The target is a DUF3791 domain-containing protein from Prevotellaceae, possibly just one domain of it.

Target sequence: MLRDSQLWMKIGRVCALLAERLDISPERAFDIFQNSKTCDLLHDERSLLYLMSDRYIVEDVVNEIALQA

Starting antibody Fv, with heavy (HC) and light (LC) chains each numbered sequentially: VH: QVQLQESGPGLVAPSQSLSITCTVSGFSLTSYNVNWVRQPPGKGLEWLGMIDWDGNAYYNSALKSRLSISKDNSKSQVFLKMNSLHTDDTARYYCARIEDGSSDYWGQGTTLTVSS VL: DIVLTQSPASLSASVGETVTITCRASGNIGSFVAWYQQKQGKSPQLLVYYASNLADGVPSRFSGSGSGTQYSLKINSLQPDDFGSYYCQHYYITPFTFGGGTKLEIK

The two are predicted to dock like this:
């Protein structure tokens, strides 16, 4: 319960930073994040990715995109 | 100036319990996570567990039944406790600050010898 | 648990040579890899985080690379101060295991 609400707020902050980082709309940033392996890992309880800074998570998404190019 | 320093009993008999204290300075335990790592003589590093800034502890599954990690934020101290010691637990024990998953500052370590 | 296999376990090299140490993971670790240097009798020191980012104060002759299950630490133009042990660690999912280590000795 508490972790879920904190995680949701973190996702909101990460998507806002991702939109700024990539110079895209918030809606597009959310779509990219939602479909990323980074997002899957963020929801995996065995990972401690949620303990990392918001900017660290943004760069993980950016790196994932770069590897697909 | 970030510093970590471990202190412990040095020598302990088998089947007894270990308690090691990591005292930190230059950063707040409410802002950083802390790792515990050990190194047997002449061997490699073994991750024991960690405690996050909210006080949740995470453990190496192989040792989980014997380990307890806790902290006191106001005293800037992190505690490692291990029960049912074996001679195989002889090692140098380190605490380290975690920033974004990696351990950027380490204590000197303290040696534990488990011997009858 | 994800196992990290480092190779070689030991390596002799001369000052000025270039060496590469590898870390192979038993499963994908998503670039969540750190490299540590440990000199004889000292605590480990962080060299590289997130597979390829140099920690503050680390000379640029160190570099990390890799993705997926294969990662490498490269040391160009070895200096006397570089001799010691090197460990990889992943921080993808718990437990955050270390590799077995690589001892780098002067030839």
């Amino acid at each position: 319960m508490l972790r879920d609400s904190q995680l949701w707020m973190k996702i909101g902050r990460v998507c806002a930073l991702l939109a700024e980082r990539l110079d895209i709309s918030p809606e597009r940033a959310f779509d990219i994040f939602q479909n990323s392996k980074t997002c899957d890992l963020l929801h995996d309880e065995r990972s401690l990715l949620y303990l990392m800074s918001d900017r660290y998570i943004v760069e993980d998404v950016v790196n994932e995109i770069a590897l697909q190019a | 100036q970030v510093q970590l320093q471990e202190s412990g009993p040095g020598l302990v008999a088998p089947s007894q319990s270990l308690s090691i204290t990591c005292t930190v300075s230059g950063f707040s335990l409410t802002s950083y996570n802390v790792n515990w790592v050990r190194q047997p003589p002449g061997k490699g590093l073994e991750w024991l567990g960690m405690i996050d800034w909210d006080g949740n502890a995470y453990y190496n599954s192989a040792l989980k039944s014997r380990l307890s990690i806790s902290k006191d934020n106001s005293k800037s101290q992190v505690f490692l406790k291990m029960n049912s010691l074996h001679t195989d637990d002889t090692a140098r024990y380190y605490c380290a600050r975690i920033e974004d998953g990696s351990s950027d500052y380490w204590g000197q370590g303290t040696t534990l010898t488990v011997s009858s | 648990d994800i196992v990290l296999t480092q190779s070689p376990a030991s390596l002799s090299a001369s000052v000025g040579e270039t060496v590469t140490i590898t870390c192979r993971a038993s499963g994908n670790i998503g670039s969540f890899v750190a490299w540590y240097q440990q000199k004889q009798g000292k605590s480990p020191q962080l060299l590289v985080y997130y597979a390829s980012n140099l920690a503050d104060g680390v000379p640029s002759r160190f570099s990390g690379s890799g993705s997926g299950t294969q990662y490498s630490l490269k040391i160009n133009s070895l200096q006397p101060d570089d001799f010691g042990s090197y460990y990889c660690q992943h921080y993808y999912i718990t437990p955050f295991t270390f590799g077995g280590g690589t001892k780098l000795e002067i030839k």

Every structure and binding outcome here comes from computer prediction, not from measurement.

## Design 1: LC position 32

We begin by mutating LC Phe32 to Leu in CDR-L1, where the ring lies against the target's Leu41, Leu49, Tyr56 and Asp60. This is predicted to impair binding severely. No reliable pose emerges, so we can only infer that a branched side chain cannot replace a flat ring here.

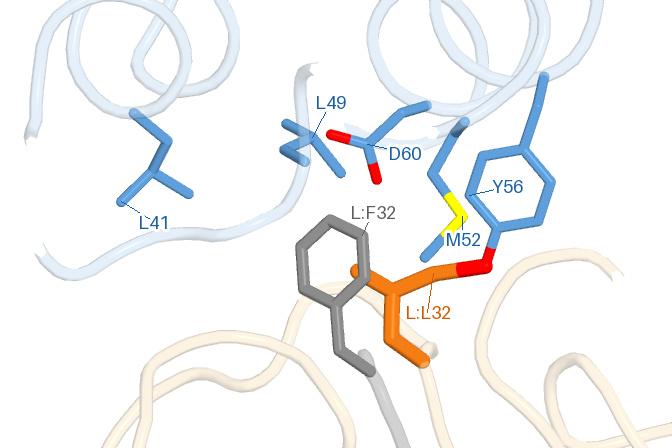
LC Phe32 to Leu, with the old side chain gray, the new one orange, and target Leu41, Leu49, Met52, Tyr56 and Asp60 blue. The close-ups each come from a single predicted structure, whose polar contacts are dashed; the discussion ignores those that don't recur across predictions.

## Design 2: LC position 50

Next is LC Tyr50 to Asp in CDR-L2. The tyrosine touches target Tyr56, Asp60 and Asn63, hydrogen bonding to the latter two. The design is predicted to bind more weakly than its parent, the best design so far. Aspartate touches and bonds to Tyr56 alone, while LC Tyr91 loses its bond to that residue. Shorter reach and a negative charge near Asp60 probably both hurt.

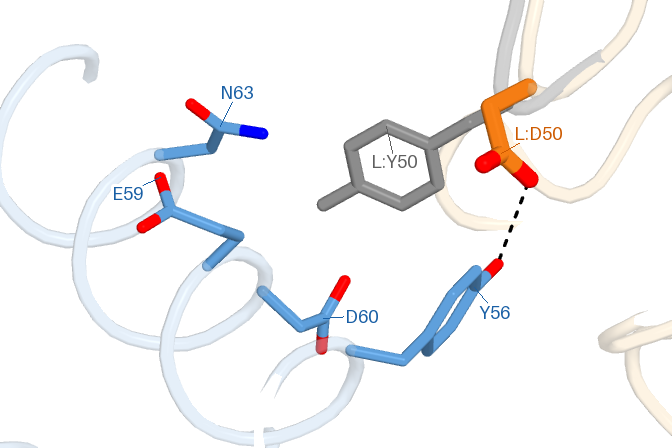
LC Tyr50 to Asp, with target Tyr56, Glu59, Asp60 and Asn63.

## Design 3: LC position 96

In CDR-L3, we take LC Phe96 to Arg, replacing a ring that rests on target Leu48. Predicted binding is much weaker. Arginine still reaches Leu48, but LC Tyr50 loses some contact with target Asp60. Placing a charge against a hydrophobic leucine is likely costly.

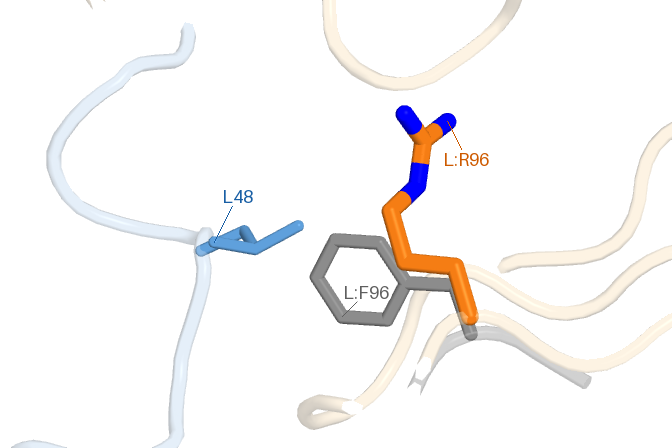
LC Phe96 to Arg, beside target Leu48.

## Design 4: HC position 58

HC Tyr58 to Phe removes a hydroxyl in CDR-H2. The tyrosine contacts target Leu48 and hydrogen bonds to target Tyr50. Binding is predicted to stay about the same, and we keep the parent. The bond disappears while the Leu48 contact survives, suggesting that the hydroxyl adds little.

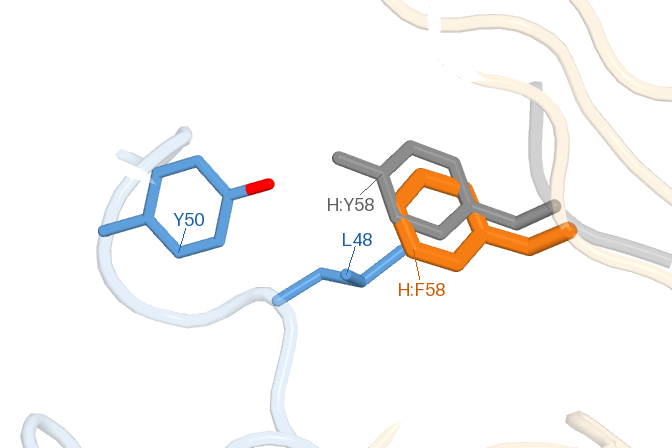
HC Tyr58 to Phe, with target Leu48 and Tyr50.

## Design 5: LC position 93

Now consider LC Ile93 to Gln in CDR-L3, where isoleucine sits against the target's loop residues Arg46 and Ser47. The mutation is predicted to impair binding. Glutamine keeps Arg46 and gains a hydrogen bond to target Asp44, but leaves Ser47. The new bond apparently cannot repay the lost nonpolar packing.

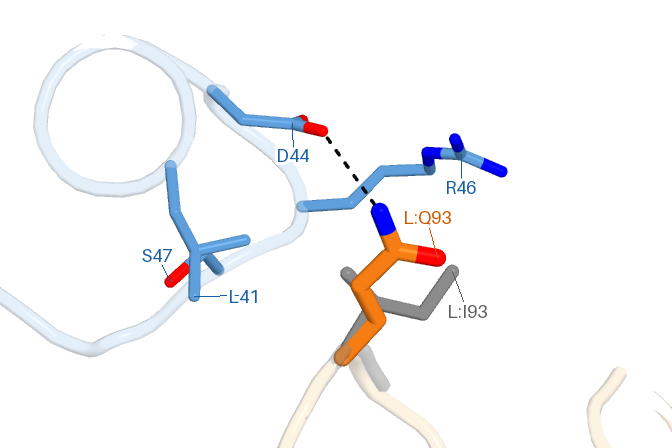
LC Ile93 to Gln, with target Leu41, Asp44, Arg46 and Ser47.

## Design 6: LC position 93

At the same contact with Arg46 and Ser47, we try LC Ile93 to Val. This design is predicted to bind more weakly. Valine touches both residues, so the contacts offer no explanation, though with one carbon fewer it may fit less snugly.

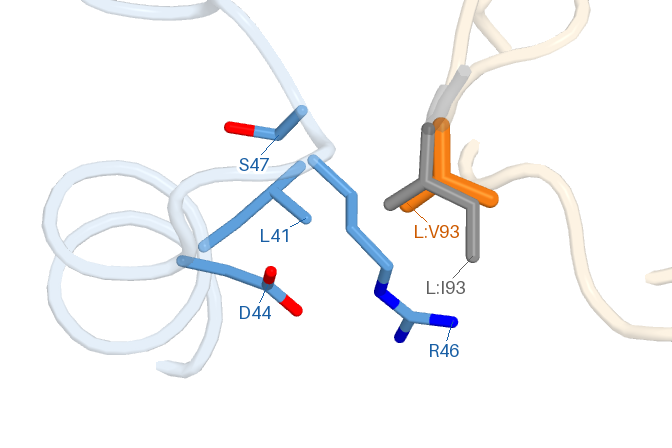
LC Ile93 to Val, with target Leu41, Asp44, Arg46 and Ser47.

## Design 7: HC position 52

HC Asp52 to Asn neutralizes a CDR-H2 residue that touches target Leu51. Weaker binding is predicted. The Leu51 contact remains, but HC Asp100 loses its hydrogen bond to the side chain of target Ser53. Asparagine is just as bulky and still polar, so it may fit no better while disturbing other contacts.

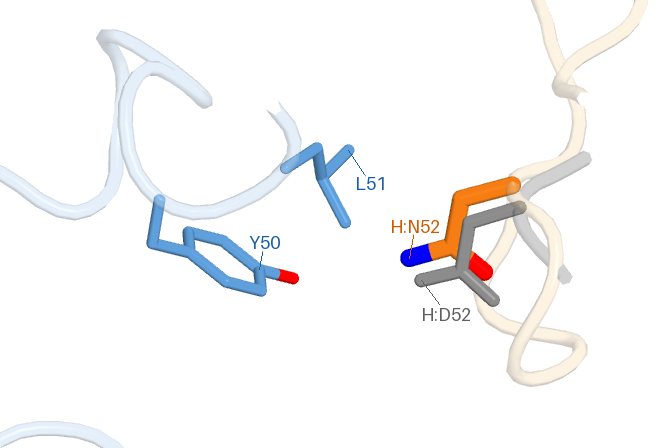
HC Asp52 to Asn, with target Tyr50 and Leu51.

## Design 8: LC position 96

We return to the ring on target Leu48 with LC Phe96 to Trp. The mutation is predicted to improve binding, and this design becomes the parent. Leu48 is still the partner, but the broader indole probably covers it more fully, without the charge that arginine brings.

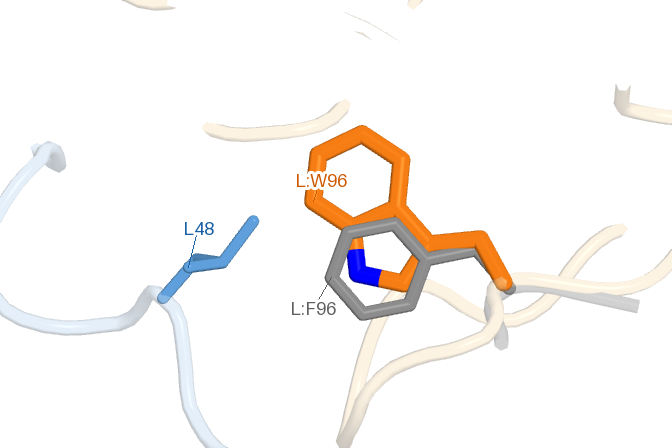
LC Phe96 to Trp, beside target Leu48.

## Design 9: HC position 53

HC Trp53 to Phe shrinks a CDR-H2 ring that leans on target Leu51. Predicted binding hardly changes, so tryptophan stays. Phenylalanine keeps the contact, and either ring seems sufficient.

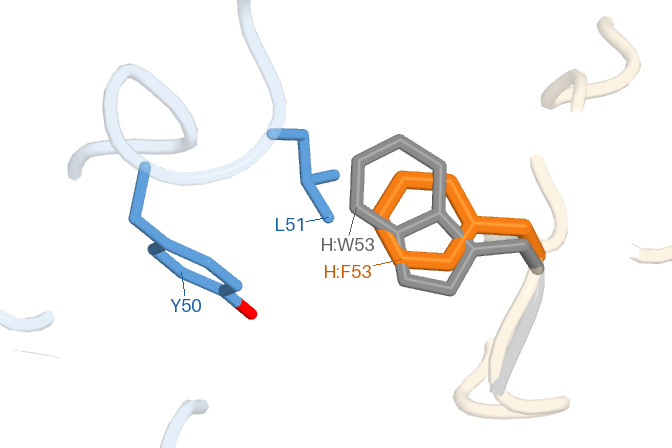
HC Trp53 to Phe, with target Tyr50 and Leu51.

## Design 10: HC position 52

With HC Asp52 to Ala, we trim the acid beside target Leu51 to a methyl group. The design is predicted to bind more tightly and becomes the new parent. Alanine still touches Leu51, and nearby HC Asp54 now meets target Tyr50 and hydrogen bonds to it. Since asparagine does not help, the gain likely comes from being small and nonpolar, beyond simply losing the charge.

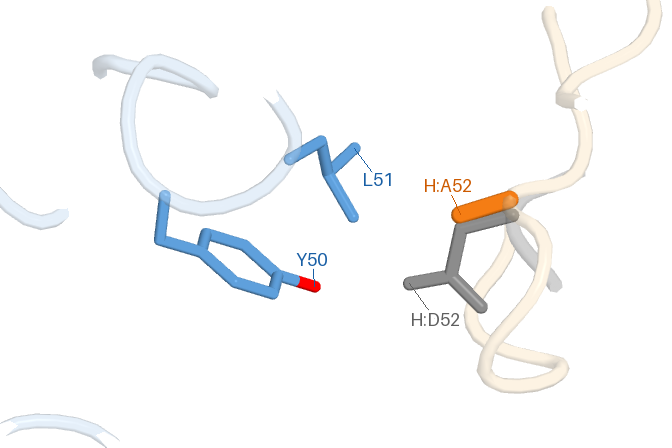
HC Asp52 to Ala, with target Tyr50 and Leu51.

## Design 11: HC position 54

HC Asp54 to Tyr changes the CDR-H2 residue now bonded to target Tyr50. The prediction is for far weaker binding. The new ring contacts target Leu2 and Leu51 instead, and HC Tyr58 gains a bond to the backbone of target Met1. These additions apparently cannot compensate for losing the short acid's fit against Tyr50.

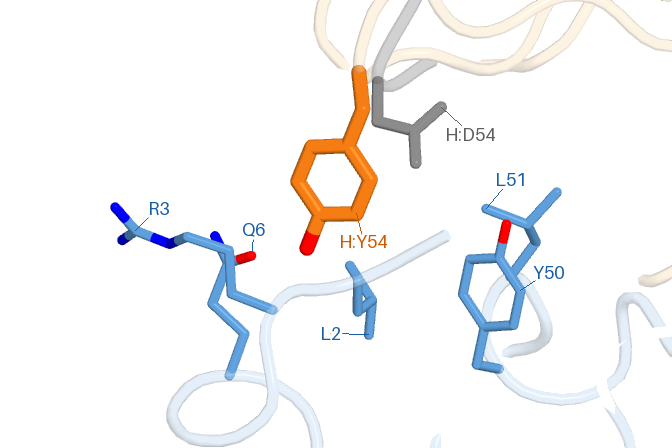
HC Asp54 to Tyr, with target Leu2, Arg3, Gln6, Tyr50 and Leu51.

## Design 12: HC position 58

We revisit HC Tyr58 to Phe in the current parent, where tyrosine still touches target Leu48 and bonds to target Tyr50. Binding is predicted to be essentially unchanged, and tyrosine stays. Once more only the Leu48 contact remains, so the hydroxyl looks dispensable in both backgrounds.

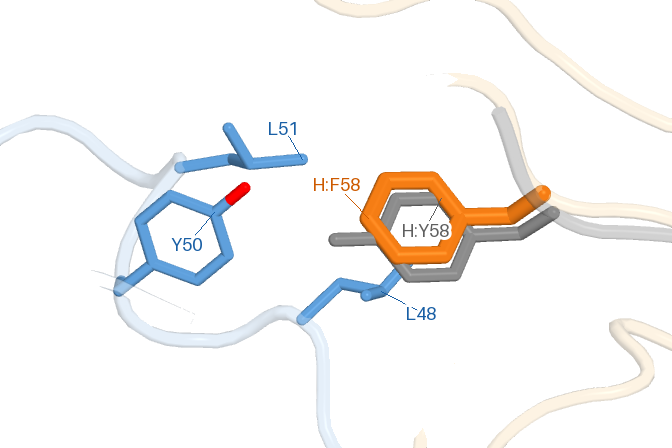
HC Tyr58 to Phe, with target Leu48, Tyr50 and Leu51.

## Design 13: HC position 100

In CDR-H3 we mutate HC Asp100 to Met. The aspartate touches target Met52 and Tyr56 and hydrogen bonds to both the backbone and side chain of Ser53. This is predicted to impair binding drastically. The complex cannot be modelled reliably, but methionine is a poor hydrogen bond acceptor, so a polar anchor is probably lost.

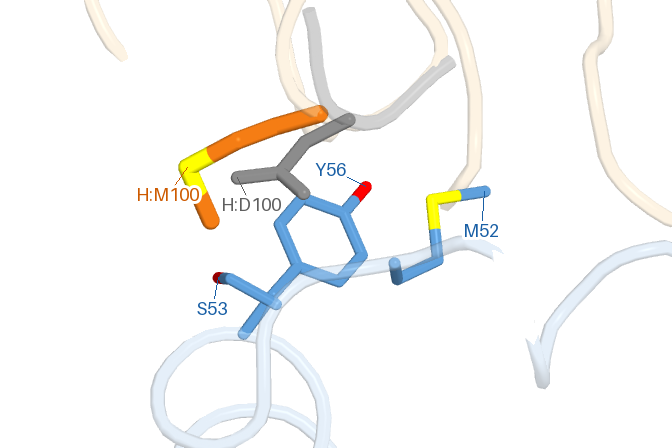
HC Asp100 to Met, laid onto the parent's pose, with target Met52, Ser53 and Tyr56.

## Design 14: LC position 32

LC Phe32 to Tyr56's neighbourhood brings us back to CDR-L1, and the mutation is LC Phe32 to His. In this parent, the phenyl ring contacts target Leu41, Leu49 and Asp60. Tighter binding is predicted, and we carry histidine forward. It touches Leu41 and Tyr56 and hydrogen bonds to Tyr56 and Asp60. Meanwhile, LC Tyr91 trades its Met52 contact and Tyr56 bond for packing against Tyr56. Unlike leucine, histidine preserves a flat ring, and its nitrogens likely suit this partly polar surface.

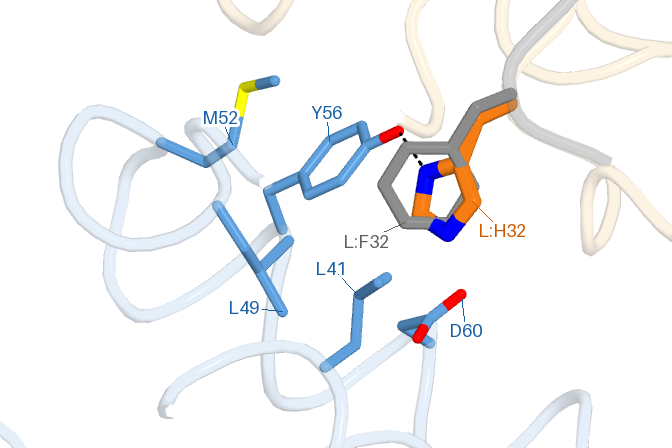
LC Phe32 to His, with target Leu41, Leu49, Met52, Tyr56 and Asp60.

## Design 15: LC position 30

LC Gly30 to Ser adds a side chain to a CDR-L1 residue that only grazes target Asp60. Predicted binding is about level with the parent, which we retain. Serine is similarly peripheral, and probably too distant to matter.

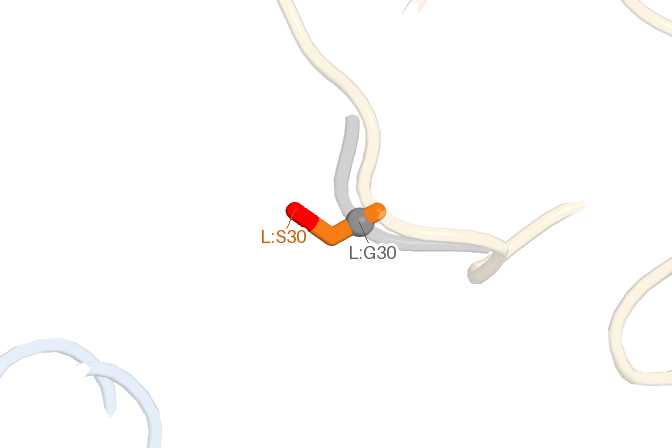
LC Gly30 to Ser, with no target residue close enough to be drawn.

## Design 16: HC position 52

HC Ala52 to Trp puts a large ring where a methyl group meets target Leu51. The design is predicted to bind much more weakly. Tryptophan reaches both Leu48 and Leu51, but HC Met50 loses Leu48, and HC Asp54 and Tyr58 both lose their bonds to target Tyr50. The ring probably crowds out its neighbors.

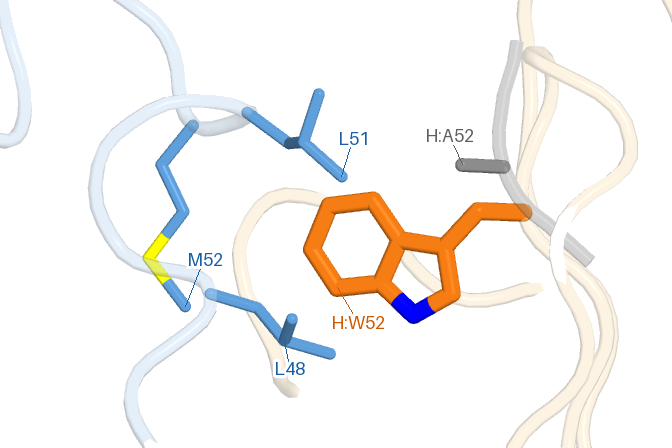
HC Ala52 to Trp, with target Leu48, Leu51 and Met52.

## What this target wants

The best design is Design 14, which combines LC Phe96 to Trp, HC Asp52 to Ala and LC Phe32 to His. It is predicted to bind far more tightly than the starting antibody, with a confidently modelled interface.

Final sequence: VH: QVQLQESGPGLVAPSQSLSITCTVSGFSLTSYNVNWVRQPPGKGLEWLGMIAWDGNAYYNSALKSRLSISKDNSKSQVFLKMNSLHTDDTARYYCARIEDGSSDYWGQGTTLTVSS VL: DIVLTQSPASLSASVGETVTITCRASGNIGSHVAWYQQKQGKSPQLLVYYASNLADGVPSRFSGSGSGTQYSLKINSLQPDDFGSYYCQHYYITPWTFGGGTKLEIK

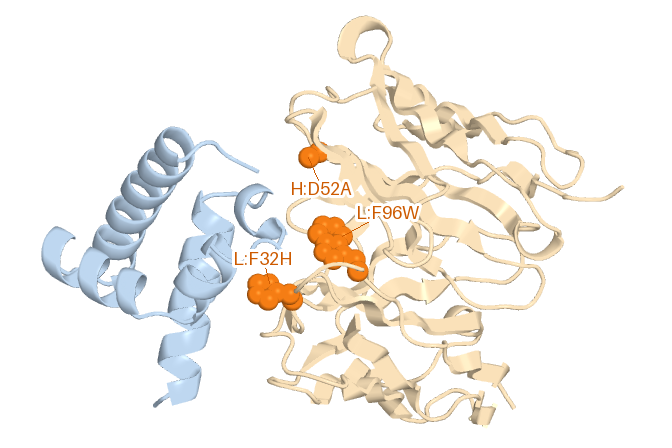
The final complex, with the target pale blue, the binder pale orange, and side chains that differ from the start as orange spheres.

The predictions favor hydrophobic cover for the target's Leu48 and Leu51. That means tryptophan at LC 96, an aromatic ring at HC 53 and HC 58, and a small alanine at HC 52. Against target Arg46 and Ser47, isoleucine fares best of the residues tried at LC 93.

Around this patch, they favor well-placed polar groups: HC Asp54 for target Tyr50, and HC Asp100 for target Ser53. The target's Tyr56, Asp60 and Asn63 are best served by rings that also hydrogen bond, LC His32 and LC Tyr50.

They argue against positive charge at LC 96, an acid at LC 50, losing the ring at LC 32, bulk at HC 52 or HC 54, and methionine at HC 100. A new contact alone does not ensure better predicted binding, especially when it displaces existing ones.